# Fitting a nanobody to a DUF192 protein

How do you grip a patch built largely from loops, where greasy side chains sit right beside charged ones? The nonpolar surface needs covering, yet any charge buried along the way needs a partner. That was the problem posed by this site on a DUF192 domain-containing protein from Idiomarina tyrosinivorans.

Target sequence: MQGAQTLWPRATLMKQFSQRLIGLIGRQHLHADEAYWFPYCRAIHTFGMQQPLDLIAVDKGMQIVAVERFVLPNRSCRFRGAYGVIETLAGCYWPLEHWIGRVLTIEQGGSDESNSCRIDLCER

Starting nanobody: QVQLQESGGGLVQPGGSLRLSCAASGDIFSIDTIGWYRQSPGKQRELVATIDTDGNTAHVYSVKGRFTISRENAKNAWYLQMNSLKPEDTGVYYCHAYTRNKEHSWGQGTQVTVSS

Folding the sequences together gives this model.
């Protein structure tokens, strides 16, 4: 199933182990259309963050399994059973809590941007 | 169910100040987080600031140092103090409650216009 609705058009794949440990420390200017995709990740921290985050945990099938909103700086969160976590600016427009069980897809971006992707919601 | 009512919007010159108020009624003990959002013409509603039940606050980058969210402990009311206003701050400002049951409640919005 190909997603018809783009949720985050400016996403970044965080694939290296150091990126998964460090997260977005020090990043000061997140935009609402951005997200950071961390595969192989069940726990995150927000130490060193400048803005609050919404966190979306997914399983191996890329189904949404948990949503945590308004995660403040200097916190940590663990998502039991998660395959990975998406981080985005807090107050995400999408009604994510109603979409638990829905499937996301990751679409690779153009060749000019390293690790660029977009995150789509699969149609049912 | 939580009901929210905003007030305090208006027209102000660049560099001016406004204080928005949000009053809550109904199941107010279910509130986990109060937020202020704004919507500029042609854009999606975006977060401005949040405050939790312990008084911990967070502000988005574009308003840090200029806007302050706060809570009135003796009343079920929250405020957004907006200083050093800029034309790009123009929009409809909404109060928002996020409950422990992960439900969202919105006020009707109050217009803020920053123009000379």
């Amino acid at each position: 199933m190909q997603g018809a609705q783009t949720l985050w058009p400016r996403a970044t794949l965080m694939k290296q182990f150091s990126q998964r440990l460090i997260g977005l420390i020090g990043r000061q200017h997140l935009h609402a259309d951005e997200a950071y995709w961390f595969p192989y990740c069940r726990a995150i921290h927000t130490f060193g963050m400048q803005q609050p985050l919404d966190l979306i945990a997914v399983d191996k099938g890329m189904q949404i399994v948990a949503v945590e909103r308004f995660v403040l700086p200097n916190r940590s969160c663990r998502f039991r059973g998660a395959y990975g976590v998406i981080e985005t600016l807090a107050g995400c427009y999408w009604p994510l809590e109603h979409w638990i069980g829905r499937v996301l897809t990751i679409e690779q971006g153009g060749s000019d941007e390293s690790n660029s992707c977009r995150i789509d919601l699969c149609e049912r | 169910q939580v009901q929210l009512q905003e007030s305090g919007g208006g027209l102000v010159q660049p560099g001016g100040s406004l204080r928005l108020s949000c009053a809550a009624s109904g199941d107010i003990f279910s509130i986990d987080t109060i937020g202020w959002y704004r919507q500029s013409p042609g854009k999606q509603r975006e977060l401005v600031a949040t405050i939790d039940t312990d008084g911990n606050t967070a502000h988005v980058y574009s308003v840090k140092g200029r806007f302050t969210i706060s809570r009135e402990n003796a009343k079920n009311a929250w405020y957004l103090q907006m200083n050093s206003l800029k034309p790009e701050d123009t929009g409809v400002y909404y109060c928002h409650a996020y409950t422990r049951n992960k439900e969202h409640s919105w006020g009707q919005g109050t217009q803020v216009t920053v123009s000379s």

Every structure and binding outcome here was a computational estimate, and none was measured. Numbering runs sequentially along each chain, without an antibody scheme. Each mutant was made from, and compared with, the current lead, initially the starting nanobody.

## 1. H59I and Y98S

We began with the nanobody's His59, which grazed target Gln50, Gln51 and Pro52, and its CDR3 Tyr98, which lay against target Arg69 and Phe70 and hydrogen-bonded to Glu97. The mutant was a much poorer predicted binder, with no reliable pose. Losing the tyrosine ring was a plausible cause, though H59I may have contributed.

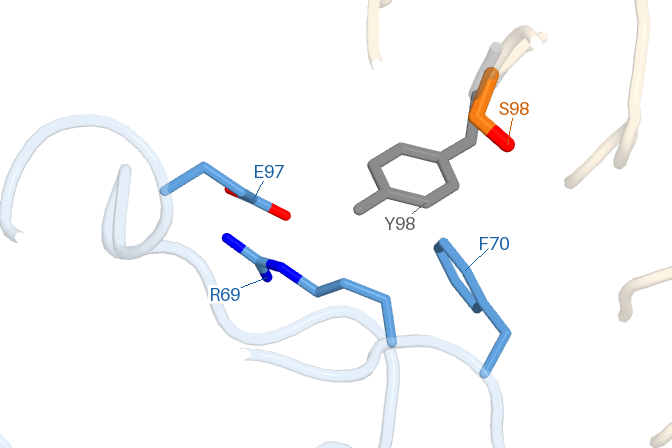
Y98S overlaid on the earlier pose near Arg69, Phe70 and Glu97, with the old side chain gray, the new one orange and target residues blue. The close-ups each come from a single predicted structure, whose polar contacts are dashed; the discussion ignores those that don't recur across predictions.

## 2. N56F

In CDR2, Asn56 rested on target Leu72. Phenylalanine here was computed to be strongly unfavorable. No dependable pose emerged, so contacts could not tell us why.

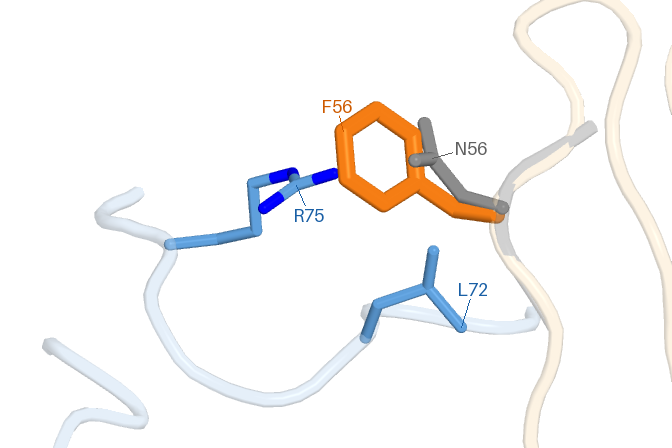
N56F overlaid on the earlier pose, near target Leu72 and Arg75.

## 3. T50L and K102R

Thr50 in CDR2 touched target Phe70, while Lys102 in CDR3 hydrogen-bonded to the target's Val67 backbone and leaned on Glu97. This mutant was a better predicted binder and became the current lead.

Leu50 now spanned target Pro52, Phe70 and Leu72, and Arg102 kept the lysine's contacts. The nanobody's Asp52 also gained a salt bridge to target Arg75. Fuller coverage of the greasy patch probably helped, but neither replacement was tested alone.

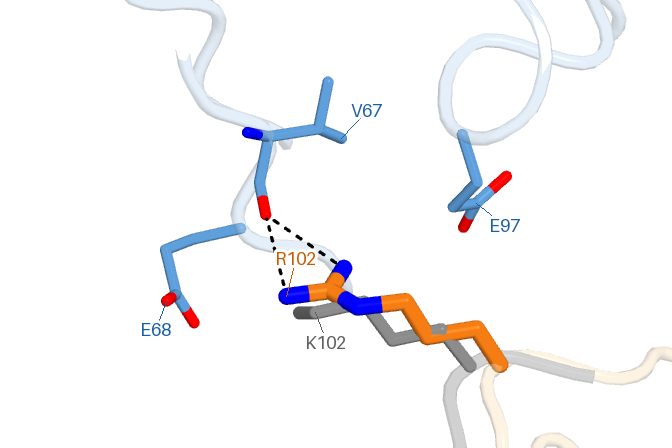
K102R beside target Val67, Glu68 and Glu97.

## 4. Y98L and H104M

Tyr98 still met target Arg69, Phe70 and Glu97, and His104 now touched Phe70. Replacing both was computed to be highly unfavorable and left no trustworthy pose. Perhaps aliphatic chains could not stand in for these flat, polar rings.

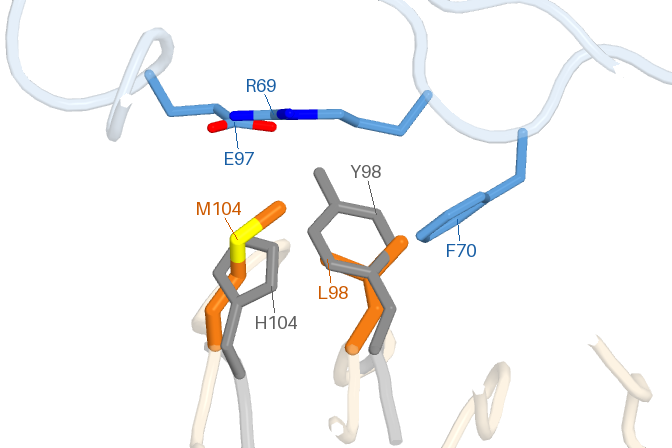
Y98L and H104M with target Arg69, Phe70 and Glu97.

## 5. L50I and Y98R

Next came Leu50, on the target's greasy patch, together with Tyr98, on target Arg69 and Phe70. The result was a far poorer predicted binder, lacking a convincing pose. Arginine might have been repelled by target Arg69, or isoleucine's branching might have fitted badly.

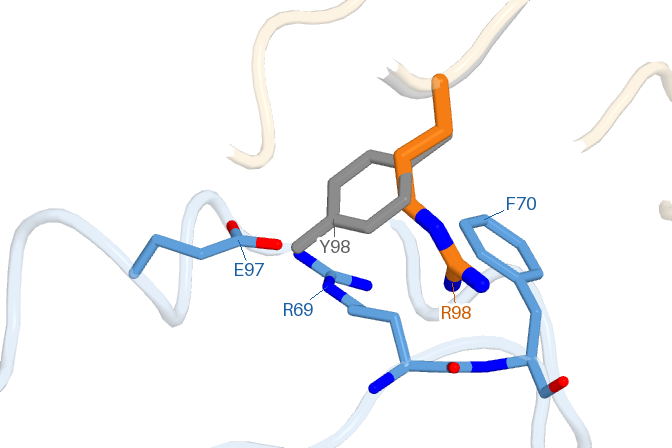
Y98R overlaid on the earlier pose, near target Arg69, Phe70 and Glu97.

## 6. Y98M

Here Tyr98 alone was replaced, changing the partner of target Arg69, Phe70 and Glu97. Methionine was computed to be very unfavorable. It still reached Arg69 and Phe70 but lost the Glu97 hydrogen bond, suggesting that greasy contact could not substitute for a ring and hydroxyl.

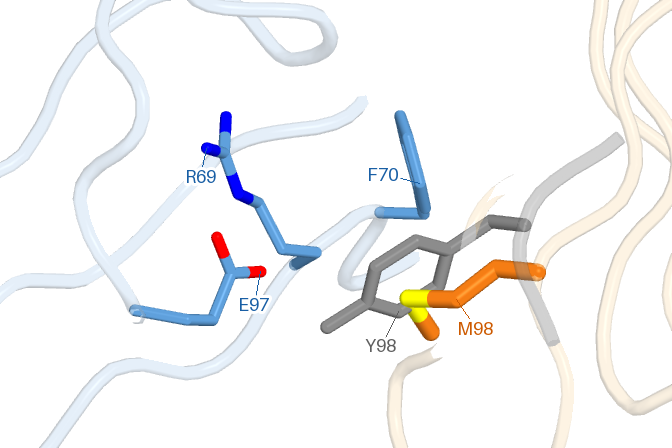
Y98M beside target Arg69, Phe70 and Glu97.

## 7. L50W and R102A

Leu50 covered target Pro52, Phe70 and Leu72, and Arg102 held the target's Val67 backbone. Changing both gave a much poorer predicted binder.

Trp50 touched the same residues, but Ala102 lost the hydrogen bond and only brushed target Glu97. The nanobody's Asp52 salt bridge also disappeared, despite new framework contacts elsewhere. Either tryptophan's bulk or the shortened side chain at 102 could have been responsible.

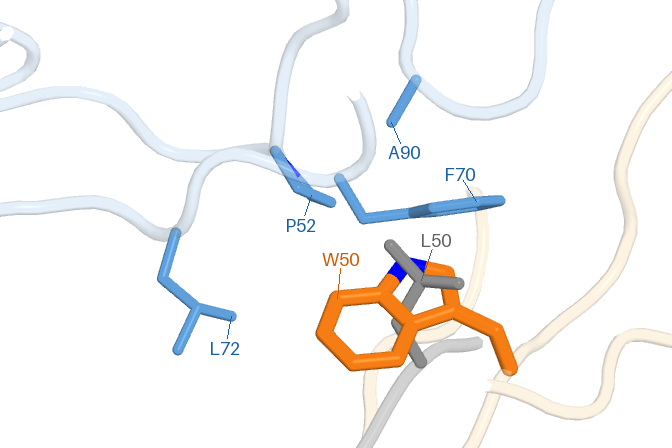
L50W among target Pro52, Phe70, Leu72 and Ala90.

## 8. T57M and Y98F

Thr57 in CDR2 skimmed target Leu72, and Tyr98 offered its hydroxyl to target Glu97. The pair of replacements was computed to be unfavorable. Met57 found no lasting partner, while Phe98 stayed on target Arg69 and Phe70 without the hydrogen bond. The ring seemed to preserve the pose, and the missing hydroxyl may explain the cost.

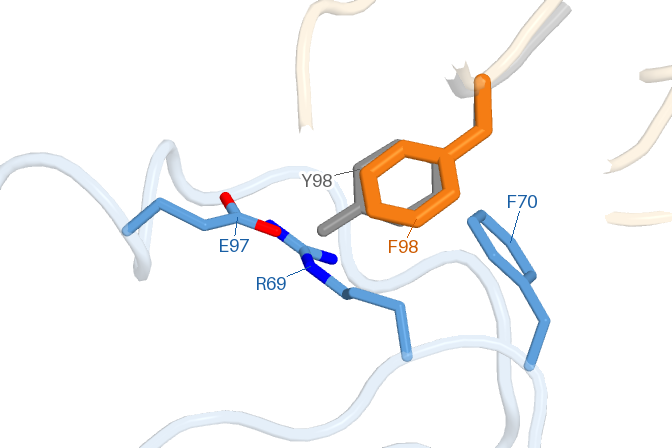
Y98F beside target Arg69, Phe70 and Glu97.

## 9. L50K

What about lysine for Leu50, which sat on target Pro52, Phe70 and Leu72? It made a far poorer predicted binder, with no credible pose. Burying a charge against those nonpolar side chains was probably too costly.

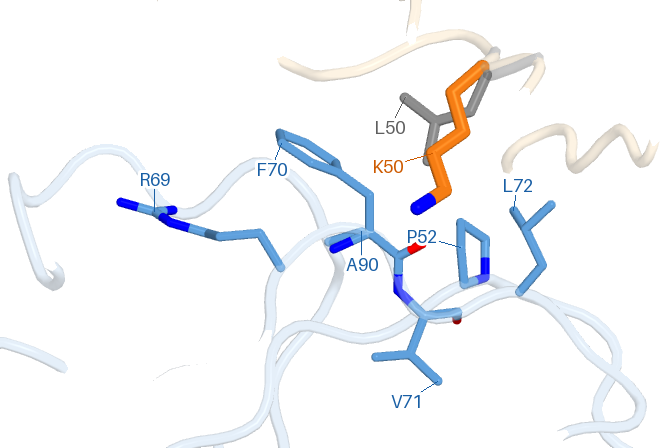
L50K overlaid on the earlier pose, near target Pro52, Arg69, Phe70, Val71, Leu72 and Ala90.

## 10. Y98Q

Glutamine then took the place of Tyr98, between target Arg69, Phe70 and Glu97. This was computed to be strongly unfavorable, and the pose became uncertain. An amide can donate hydrogen bonds, but presumably could not supply the ring's broad face.

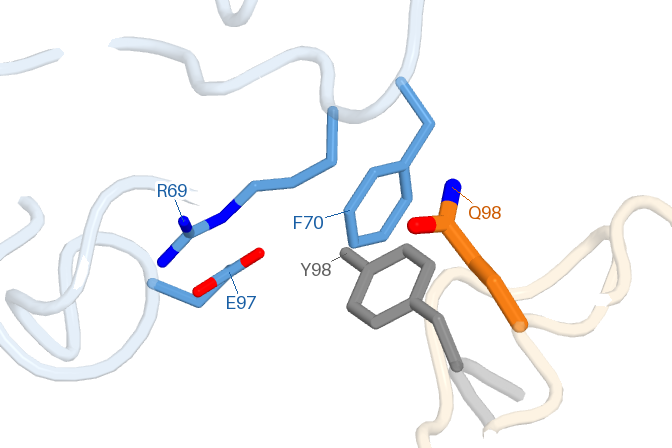
Y98Q with target Arg69, Phe70 and Glu97.

## 11. D52V

The nanobody's Asp52 touched target Leu72 and formed the salt bridge with Arg75. With valine, predicted binding was essentially unchanged, and the current lead stayed. Val52 kept the Leu72 contact, so the bridge was apparently dispensable, or offset by nonpolar packing.

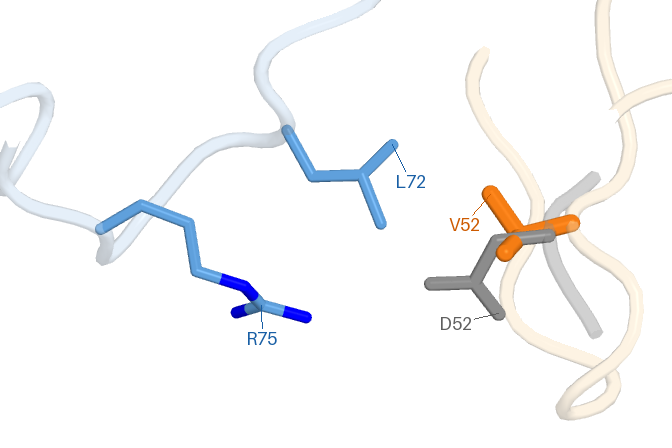
D52V beside target Leu72 and Arg75.

## 12. N56D and A58I

In CDR2, Asn56 now only grazed target Leu72 and Arg75, and Ala58 sat on target Pro52. The double mutant was a poorer predicted binder.

Asp56 made no steady contact. Ile58 added target Leu72, but the nanobody's Leu50 lost Pro52, and its Asp52 lost both partners. The larger isoleucine may have crowded its neighbors, though the added charge could also have mattered.

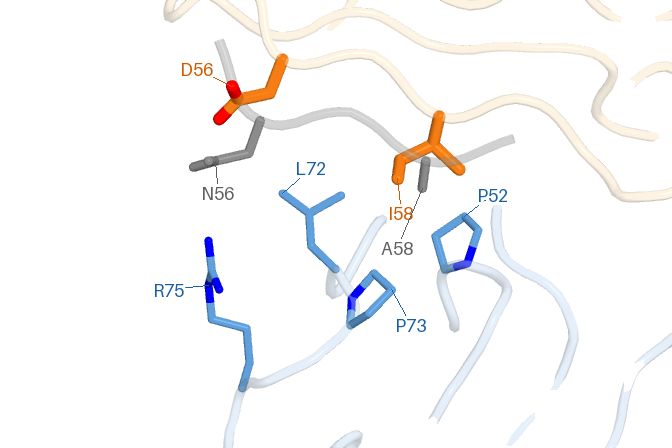
A58I and N56D near target Pro52, Leu72, Pro73 and Arg75.

## 13. L50E and R102H

We returned to Leu50, on the target's nonpolar patch, and Arg102, at target Val67 and Glu97. These replacements were computed to be highly unfavorable, yielding no reliable pose. As with lysine, a buried charge at 50 was a likely culprit, although histidine's shorter reach could have added to the penalty.

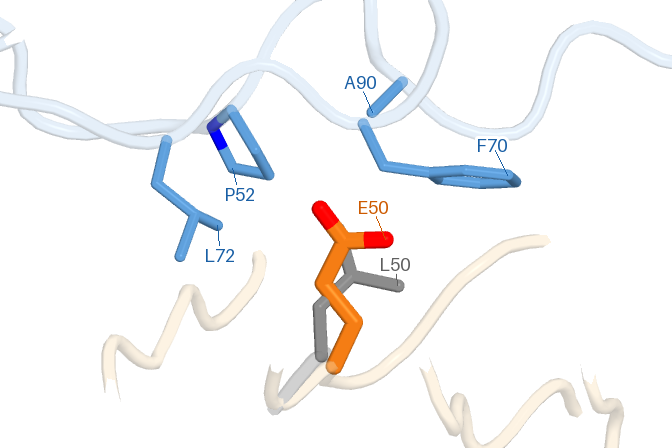
L50E overlaid on the earlier pose, near target Pro52, Phe70, Leu72 and Ala90.

## 14. N56T and Y98F

Asn56 lay at the fringe of target Leu72 and Arg75, and Tyr98 hydrogen-bonded to target Glu97. This combination proved a poorer predicted binder. Thr56 settled against Leu72, but Phe98 again lacked the hydrogen bond, and Arg102 again slipped off Glu97. The repeated pattern pointed to the hydroxyl without isolating it.

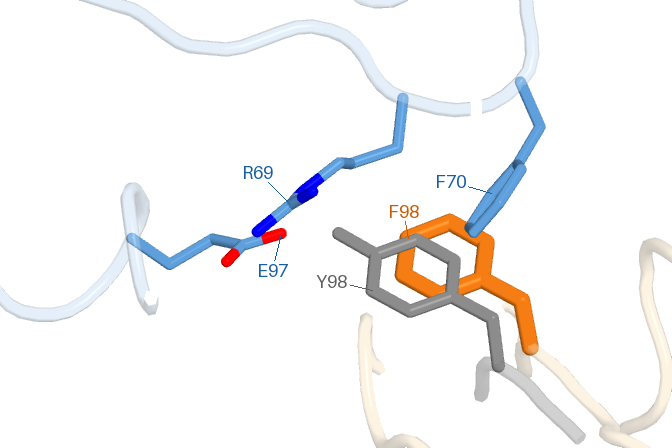
Y98F next to target Arg69, Phe70 and Glu97.

## 15. D32R

Asp32 in CDR1 had no steady contact with the target. Reversing its charge was computed to be favorable, and this mutant became the current lead. Arg32 formed a salt bridge with target Glu68, so a long, positive side chain probably suited this acidic edge.

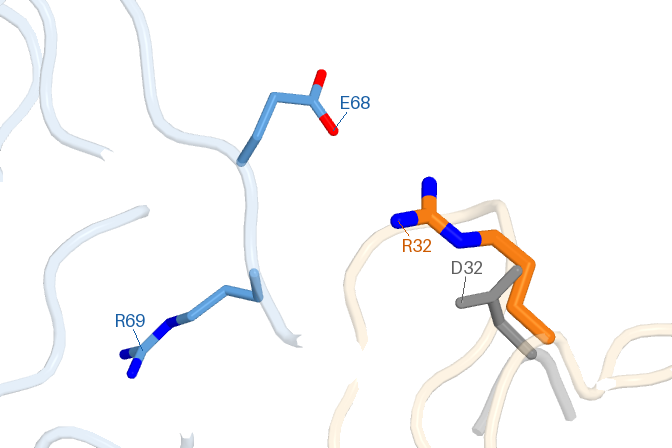
D32R beside target Glu68 and Arg69.

## 16. T33V and N56F

Thr33 in CDR1 rested on target Phe70, while Asn56 made only glancing contact with target Leu72 and Arg75. The mutant was a better predicted binder and took over as the current lead.

Val33 stayed on Phe70, and Phe56 spread across target Pro52, Leu72 and Pro73. Arg32 traded its salt bridge for hydrogen bonds to the target's Arg69 and Phe70 backbone. Recall that N56F alone had been computed to be strongly unfavorable. T33V or the intervening replacements may have let the ring fit.

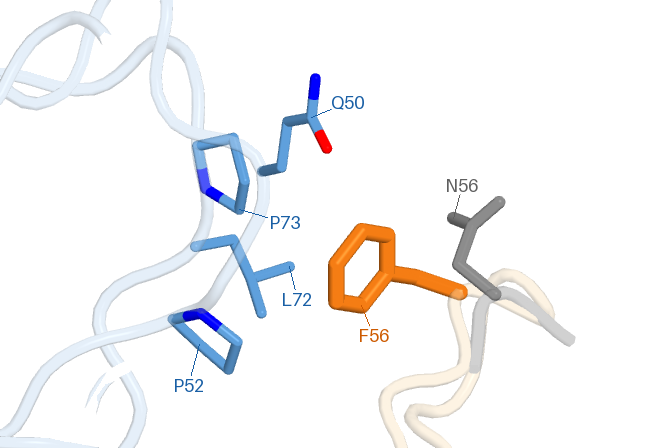
N56F near target Gln50, Pro52, Leu72 and Pro73, with the old binder overlaid on the new pose.

## What this target wants

The best design carried D32R, T33V, T50L, N56F and K102R. It was a far better predicted binder than the start, with a confidently modelled interface.

Final nanobody: QVQLQESGGGLVQPGGSLRLSCAASGDIFSIRVIGWYRQSPGKQRELVALIDTDGFTAHVYSVKGRFTISRENAKNAWYLQMNSLKPEDTGVYYCHAYTRNREHSWGQGTQVTVSS

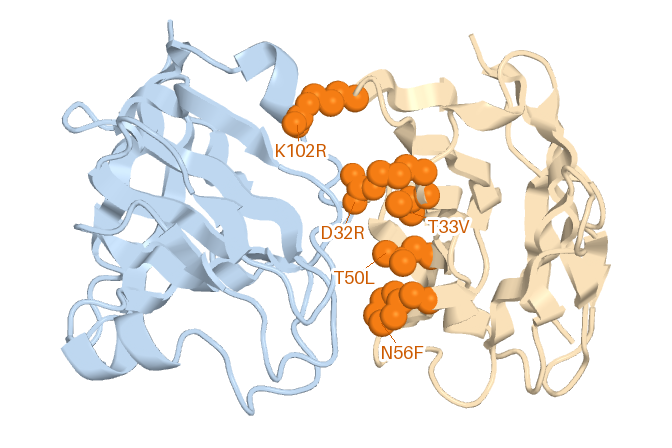
The final complex, with the target pale blue, the nanobody pale orange and side chains differing from the start as orange spheres.

The predictions favored a nonpolar cover for target Pro52, Phe70, Leu72 and Pro73, supplied by the nanobody's Val33, Leu50, Ala58 and, in this background, Phe56. They favored tyrosine at 98 against target Arg69 and Phe70 over every alternative tried, although its Glu97 hydrogen bond was absent from the final model, where the nanobody's His104 made one.

Around that core, the predictions favored long, positive hydrogen-bond donors, with Arg32 and Arg102 reaching the target's backbone and Arg102 pairing with Glu68. Framework Tyr37, Gln44, Arg45 and Trp106 covered the target loop from Gly91 to Trp94. The predictions argued against charge at nanobody position 50 and losing the ring at 98, and, less certainly, against extra bulk at 50 or 58 and shortening 102.